User: A tyrosine stands out on this target, a TetR family transcriptional regulator from Microbacteriaceae, with several side chains of a 75-residue minibinder gathered around it.

Target: MTAEQRRPYDSSRRREDAAGTRAAILDAALELFSTKGYATVTVAEIAAHAGVSLRTVYSSAGGKPELLAAVIARAESSSGGEEVIDRVKELNNPSAVLAALAKGTREGNERSQAIFELARSTASMPEALEIRASLIRRYAELLDVAAGHLMDIDALIPSMTSREAGEILWFCFGVDAWTTTTRDLRKSWAEAERWLLRRAQSMLLR

Starting binder: SKKKEKSKLYEKMYKKYKKKLKDAGLEKFPFPVSPDEPDYDNLLDLIDDEDDLEDFFASAYRRLLALFSSFFSSS

The two are predicted to dock like this:
């Protein structure tokens, strides 16, 4: 990278160029990690795939552990989980709450399919272990908020605790539920959404 | 021999930043690039001097702190 090269005076163009370069690097990293396996991919290959120099990758995004963490962080920030919970909290009809959860968790899992697979396939590596644990923790926290909301609107069957409701929501809408229904049972995402929603309604609602 | 001098500088800086990672609770994160990795020689070829190396480590450290403070709650 030639940081000392003379450039037109336009700080907004430099910021846009840097953001676009980083996005291209992360896109390349995700694709290569997913198709070749994390262990075998080099930063030099990522640079070539993104059409940038090796120095540019290191200065913009870092080495393999940082690239993995950054790909996951980008996917997490674009998952829509907070928007789903905000929508859920606006609803007072129990069936509508579960429908919003089913739709929101479907969209998140469909969008993040590659990243969840990458996290699963790298589970034995130290750099992936903490990232995977954080993903799971944040997902569970969002579902616990939804369970608390269902409790607050008196939607749950008698004697069910918020904790039990959260566990059922995880069972019905967690990553494994989507993997099982779409991969093993070979449902379309729309079919899986309807199927999982019916399971959640049957288990949770009065 | 220049590669040997760069490698010694790398190890010096690695020890410095590994301590910083430990103090930040990130000691298990495999950072920076280990000499056993295919990328190591290519990374050493990019480094011009000790200041360039420190900028590399400092920038990587800053990115990790920013990432983990937003992604991994510290509270």
């Amino acid at each position: 990278m030639t940081a000392e090269q003379r450039r037109p005076y336009d700080s907004s163009r430099r910021r846009e160029d840097a953001a676009g370069t980083r996005a291209a690097i992360l896109d390349a990293a995700l694709e290569l990690f997913s198709t070749k396996g994390y262990a075998t991919v080099t930063v030099a290959e990522i640079a070539a795939h993104a059409g940038v120099s090796l120095r540019t990758v290191y200065s913009s995004a870092g080495g393999k552990p940082e690239l993995l963490a950054a790909v996951i962080a980008r996917a997490e920030s674009s998952s829509g989980g907070e928007e789903v919970i905000d929508r859920v909290k606006e609803l007072n009809n129990p069936s509508a709450v579960l429908a919003a959860l089913a739709k929101g968790t479907r969209e998140g899992n469909e969008r993040s399919q590659a990243i969840f697979e990458l996290a699963r396939s790298t589970a034995s590596m130290p750099e992936a272990l903490e990232i995977r644990a954080s993903l799971i923790r944040r997902y569970a926290e969002l579902l616990d908020v939804a369970a608390g909301h269902l409790m607050d609107i008196d939607a749950l069957i008698p004697s069910m605790t918020s904790r039990e409701a959260g566990e059922i929501l995880w069972f019905c809408f967690g990553v494994d539920a989507w993997t099982t229904t779409t991969r093993d049972l070979r449902k379309s995402w729309a079919e899986a959404e309807r199927w999982l929603l019916r399971r959640a309604q049957s288990m949770l609602l009065r | 021999s220049k590669k040997k001098e760069k490698s010694k500088l790398y190890e010096k800086m690695y020890k410095k930043y590994k301590k910083k990672l430990k103090d930040a609770g990130l000691e298990k994160f495999p950072f920076p690039v280990s000499p056993d990795e295919p990328d190591y020689d290519n990374l050493l070829d990019l480094i011009d001097d000790e200041d360039d190396l420190e900028d590399f480590f400092a920038s990587a450290y800053r990115r990790l702190l920013a990432l983990f403070s937003s992604f991994f709650s510290s509270s």

How do they meet?

Reply: That is target Y58, surrounded by binder V33, L43, L46 and F56. A binder loop also covers target P65, and the binder's third helix runs on toward target I131. All structures and binding changes here are computed, with nothing measured experimentally. Each round edits the baseline, the best binder so far.

User: What happens in round 1, with F31->E, D39->T and F71->D?

Reply: F31 has no steady contact, D39 hydrogen-bonds to the backbone of target V43 and A44, and F71 rests on target A73, E76, I131 and S134. Predicted binding is much weaker. No reliable pose emerges. A charge in place of the F71 ring may be costly, but the edits cannot be separated.

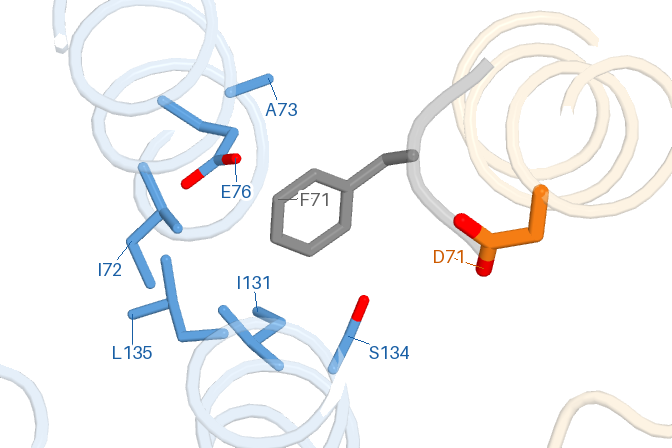
F71->D overlaid on the earlier pose near target A73, I131 and S134, with the old side chain gray, the new one orange and target residues blue. Throughout, dashed lines are the polar contacts of just the one model drawn; only those that persist from model to model count as bonds in the text.

User: And F29->Y with F56->Y?

Reply: F29 lies against target P65 and A69, and F56 against Y58. The pair is computed to be unfavorable. Y29 shifts to target E130, Y56 only grazes Y58, and binder D39 and R63 each lose a hydrogen bond to the target backbone. The added hydroxyls may disturb the binder's seating.

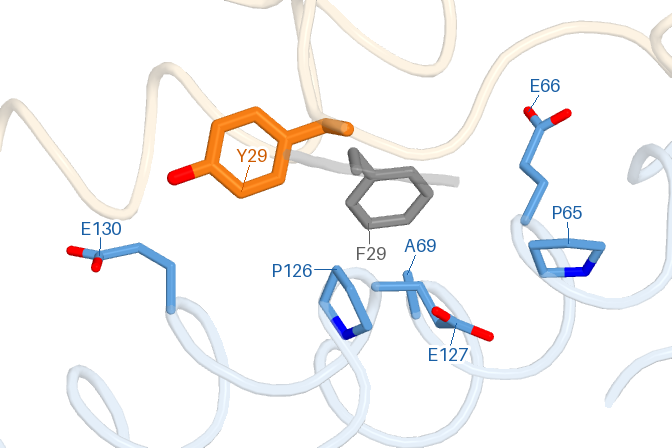
F29->Y with target P65, A69 and E130.

User: What about F29->H, L43->S and R63->Q?

Reply: F29 covers target P65 and A69, L43 touches target Y58, and R63 hydrogen-bonds to the backbone of Y58 and S59. These edits are predicted to destabilize the complex greatly. The binder's placement becomes uncertain, perhaps because nonpolar packing and arginine's reach go together.

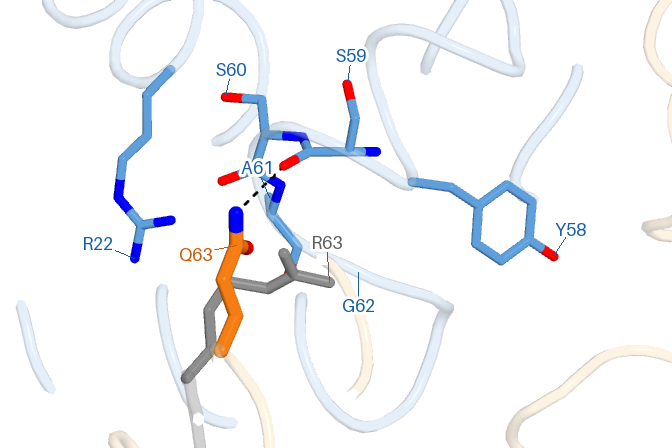
R63->Q with target Y58, S59 and A61.

User: Round 4 pairs R63->Q with F29->L. How does it fare?

Reply: The same F29 and R63 contacts are at stake, and predicted binding is weaker. There is no dependable pose. The loss is smaller than in round 3, which could reflect keeping L43 or having leucine instead of histidine at 29.

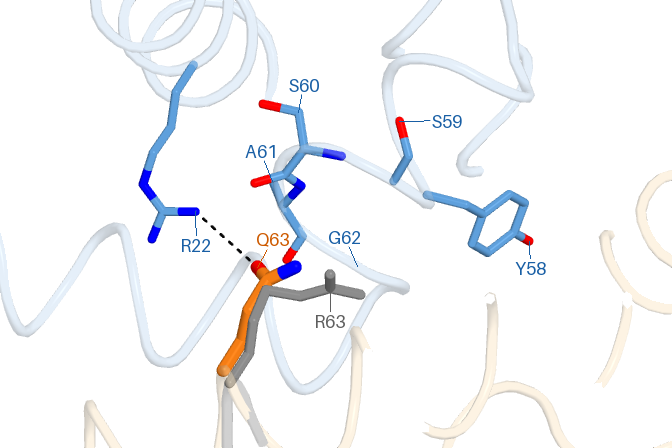
R63->Q beside target R22 and Y58 through G62.

User: What do F31->R, A60->E and F72->I do?

Reply: F31 has no regular partner, A60 brushes target E66, and F72 meets target E130 and S134. The set is predicted to be strongly deleterious. With no clear pose, repulsion between binder E60 and target E66 is only one possible cause.

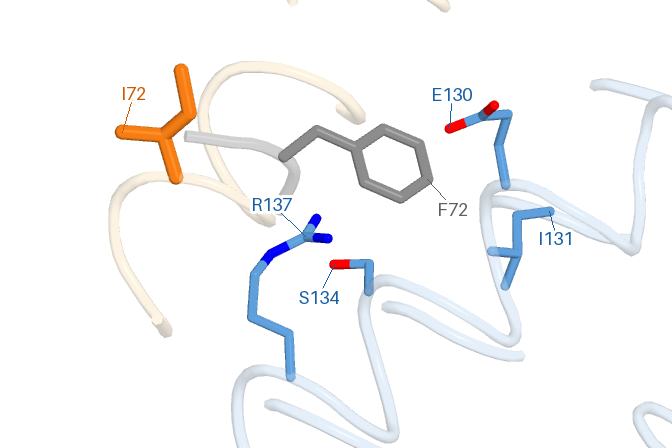
F72->I overlaid on the earlier pose near target E130 and S134.

User: How about N42->E, L43->E and L46->A?

Reply: These second-helix residues together cover target L54, R55 and Y58. The variant is expected to be a much weaker binder. It cannot be placed with confidence, plausibly because removing both leucines strips away the helix's nonpolar face.

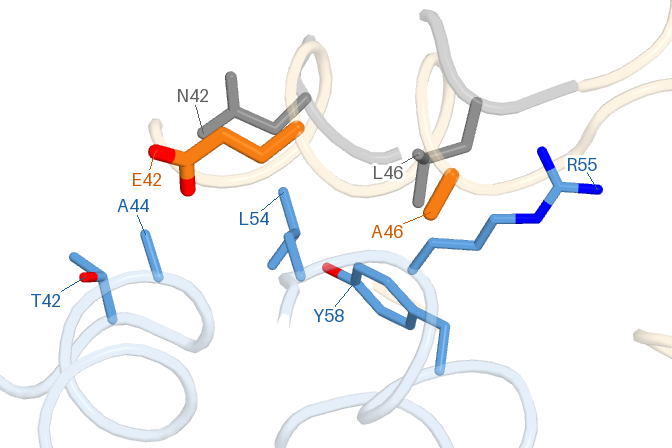
L46->A and N42->E with target L54, R55 and Y58.

User: And D39->V, L46->Q and D52->Q in round 7?

Reply: D39 bonds to the target backbone, L46 sits on target L54, R55 and Y58, and D52 forms a salt bridge with R55. Predicted binding is far weaker. The new contacts are unresolved, and losing any of these interactions could contribute.

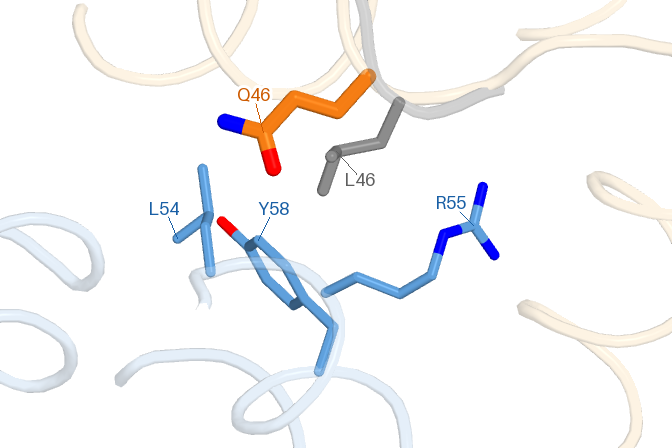
L46->Q overlaid on the earlier pose near target L54, R55 and Y58.

User: What comes of D39->N, I47->R and F56->Y?

Reply: D39 engages target T42, V43 and A44, I47 skims target R55, and F56 meets target Y58. The combination is computed to be highly unfavorable. No trustworthy pose results. Binder R47 might repel R55, or position 39 might need its charge.

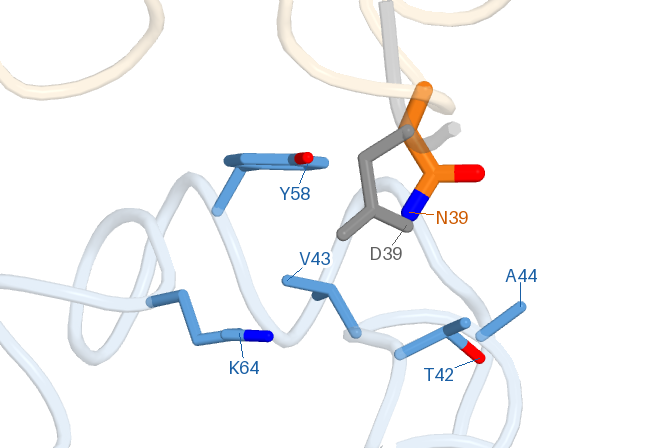
D39->N with target T42, V43 and A44.

User: What does D39->V do alone?

Reply: It replaces the carboxylate that bonds to the backbone of target V43 and A44. This is predicted to destabilize the complex severely, leaving no settled pose. Those target residues begin a helix, where exposed backbone NH groups suit a negative hydrogen-bond acceptor. Aspartate probably caps that helix, which valine cannot do.

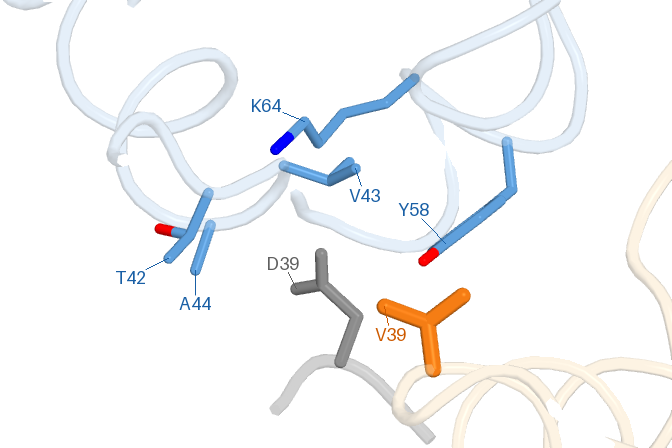
D39->V with target T42, V43 and A44.

User: And F56->Y alone?

Reply: F56 leans on target Y58. The edit is predicted to be deleterious. Y56 still touches Y58, while binder F72 loses target E130. The hydroxyl may fit poorly here, though the contacts do not show why.

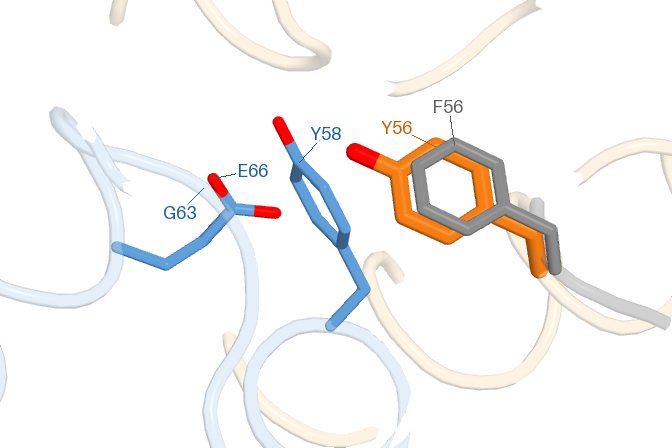
F56->Y with target Y58, G63 and E66.

User: Round 11 is N42->D. What follows?

Reply: N42 rests against target L54. Predicted binding is stronger, and this becomes the baseline. D42 only brushes target A44 and L54, so packing does not explain the gain. Its negative charge may suit the nearby start of the target helix.

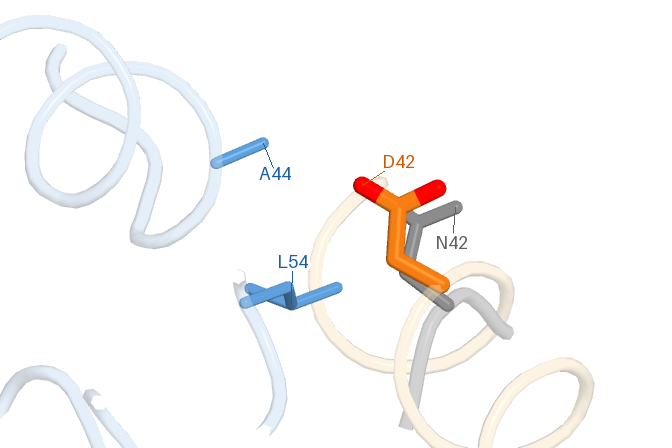
N42->D with target A44 and L54.

User: What about L43->E with L46->E?

Reply: L43 contacts target Y58, and L46 contacts target L54 and R55. A far weaker binder is expected. Its position is undetermined. Even with R55 nearby, two carboxylates probably give up too much hydration against this largely nonpolar patch.

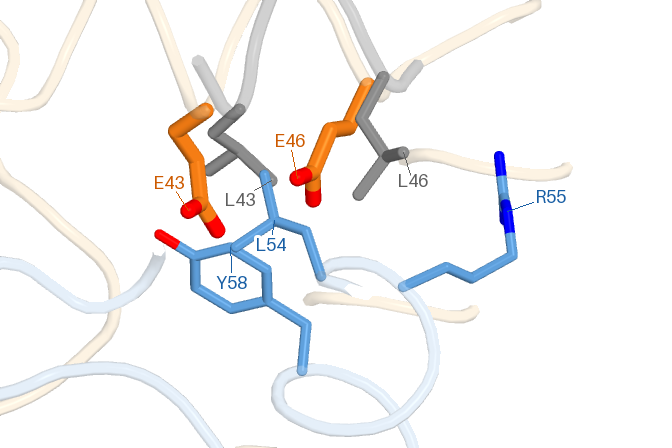
L43->E and L46->E overlaid on the earlier pose near target L54, R55 and Y58.

User: And D39->E with R63->K?

Reply: In this baseline, D39 bonds to the backbone of target V43. R63 bonds to that of target Y58, S59 and A61 and pairs with E66. The edits are computed to be very unfavorable, with no reliable pose. Both charges are preserved, so length or hydrogen-bond geometry likely matters at one or both positions.

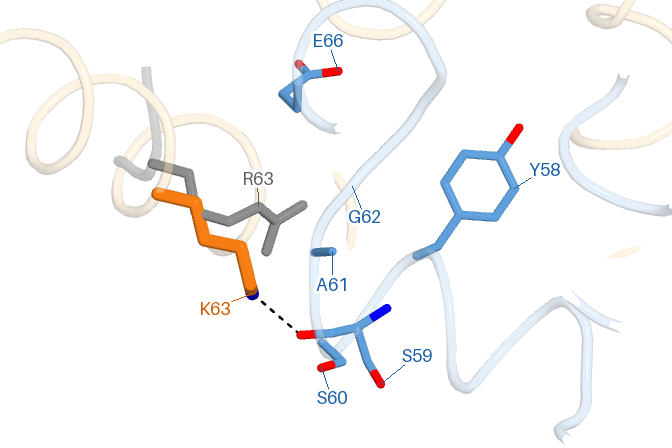
R63->K with target Y58, S59, A61 and E66.

User: How does L67->V fare?

Reply: L67 spans target A69 and I131. Predicted binding is weaker. V67 keeps A69 but loses I131, suggesting that valine is too short to bridge the two target helices. It also tends to suit a helix less well than leucine.

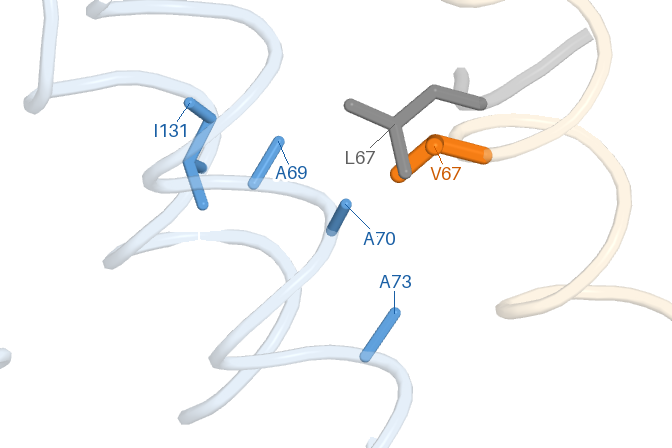
L67->V with target A69, A73 and I131.

User: Round 15 brings V33->I, L43->F and F71->L. What is the result?

Reply: V33 and L43 flank target Y58, while F71 touches target A73, I131, S134 and R138. The trio is predicted to stabilize the complex and joins D42 in the baseline. I33 and F43 still meet Y58, and L71 lies on I131 and S134, with a backbone hydrogen bond to target R137. Larger nonpolar groups may enclose the tyrosine better, though this round isolates no edit.

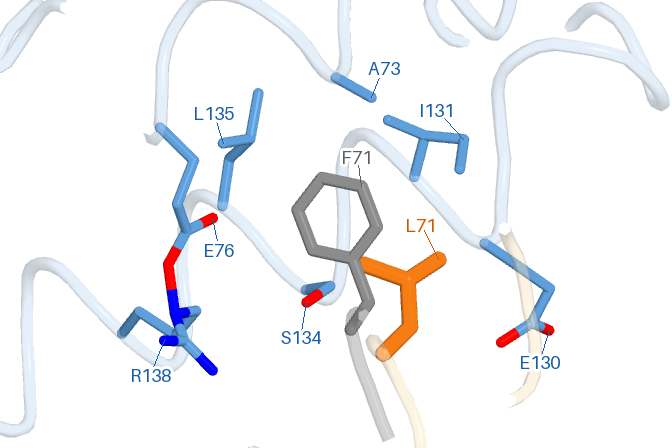
F71->L with target A73, I131, S134 and R138.

User: What about F29->L with F43->L?

Reply: F29 now contacts target P65, E66, A69 and E127, and F43 meets target Y58. The pair is predicted to be strongly deleterious. L43 retains Y58, but L29 merely grazes target E130 and I131. Binder P30 also loses target P126, and binder F68 loses E130. The ring at 29 may hold the loop in place, although the reversal at 43 could share the blame.

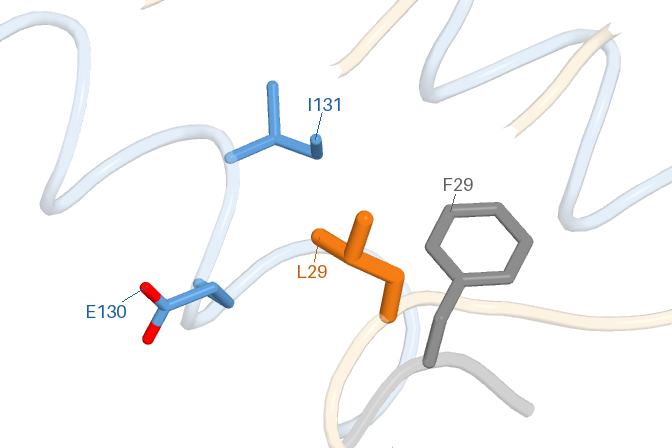
F29->L near target E130 and I131, with the old binder overlaid on the new pose.

User: And L71->F?

Reply: L71 sits on target I131 and S134. The edit is predicted to be about neutral, so the baseline keeps leucine. F71 adds target A73, E76 and L135, but the bond to target R137 goes and binder F68 loses target E130. Either side chain seems to serve, suggesting that round 15's gain comes from I33, F43 or both.

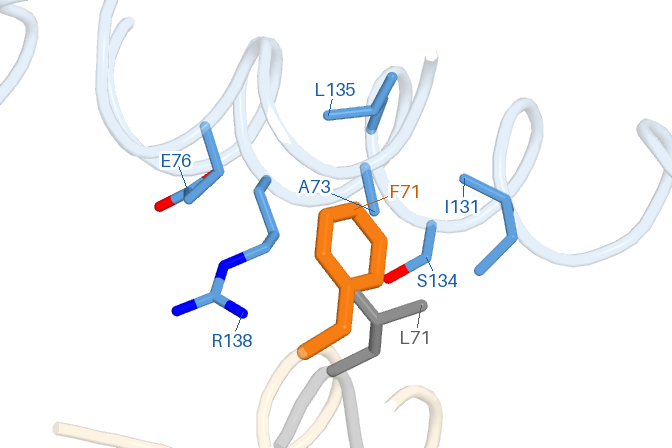
L71->F near target A73, E76, I131 and L135, with the old binder overlaid on the new pose.

User: What do D23->E and P38->S do?

Reply: Neither old residue steadily touches the target in this baseline. The pair is predicted to be beneficial, and both edits are kept. E23 still has no steady partner and S38 just brushes target T42, so the contacts leave the gain unexplained. Replacing proline might let neighboring binder D39 settle more easily.

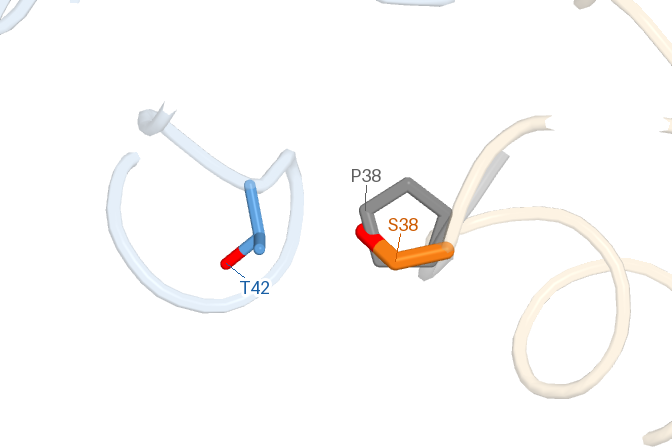
P38->S with target T42.

User: Which design is best overall?

Reply: That one, carrying D23->E, V33->I, P38->S, N42->D, L43->F and F71->L. Its predicted binding is much stronger than the starting binder's, and its interface is modelled with confidence.

Final binder: SKKKEKSKLYEKMYKKYKKKLKEAGLEKFPFPISPDESDYDDFLDLIDDEDDLEDFFASAYRRLLALFSSLFSSS

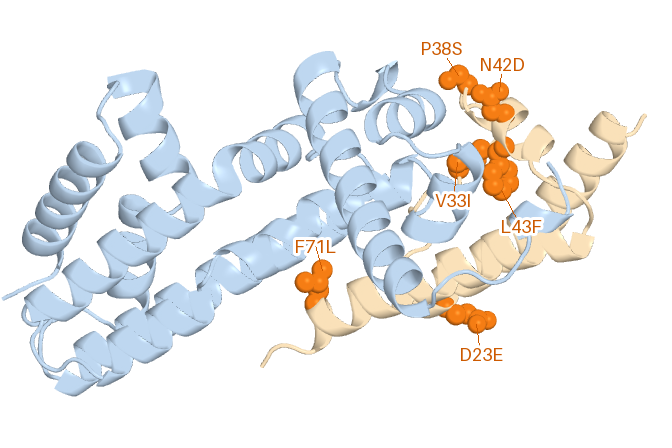
The final complex, with the target pale blue, the binder pale orange and side chains that differ from the start as orange spheres.

User: So what does this target want from a binder?

Reply: The predictions favor a nonpolar collar around target Y58, made of binder I33, F43, L46 and F56. They also favor F29 over target P65 and A69, a leucine at 67 reaching target I131, and either leucine or phenylalanine at 71.

Among polar residues, they favor aspartate at binder 39, facing the helix start at target V43, and another at 42. The best design also keeps R63 against the target backbone and E66, and D52 paired with target R55, though neither of these, nor F29, is edited alone.

They argue against valine at binder 39 or 67, tyrosine at 56, and glutamates replacing the nonpolar pair at 43 and 46. Even swaps that preserve charge at 39 and 63 are jointly disfavored, so side-chain shape appears to matter along with charge.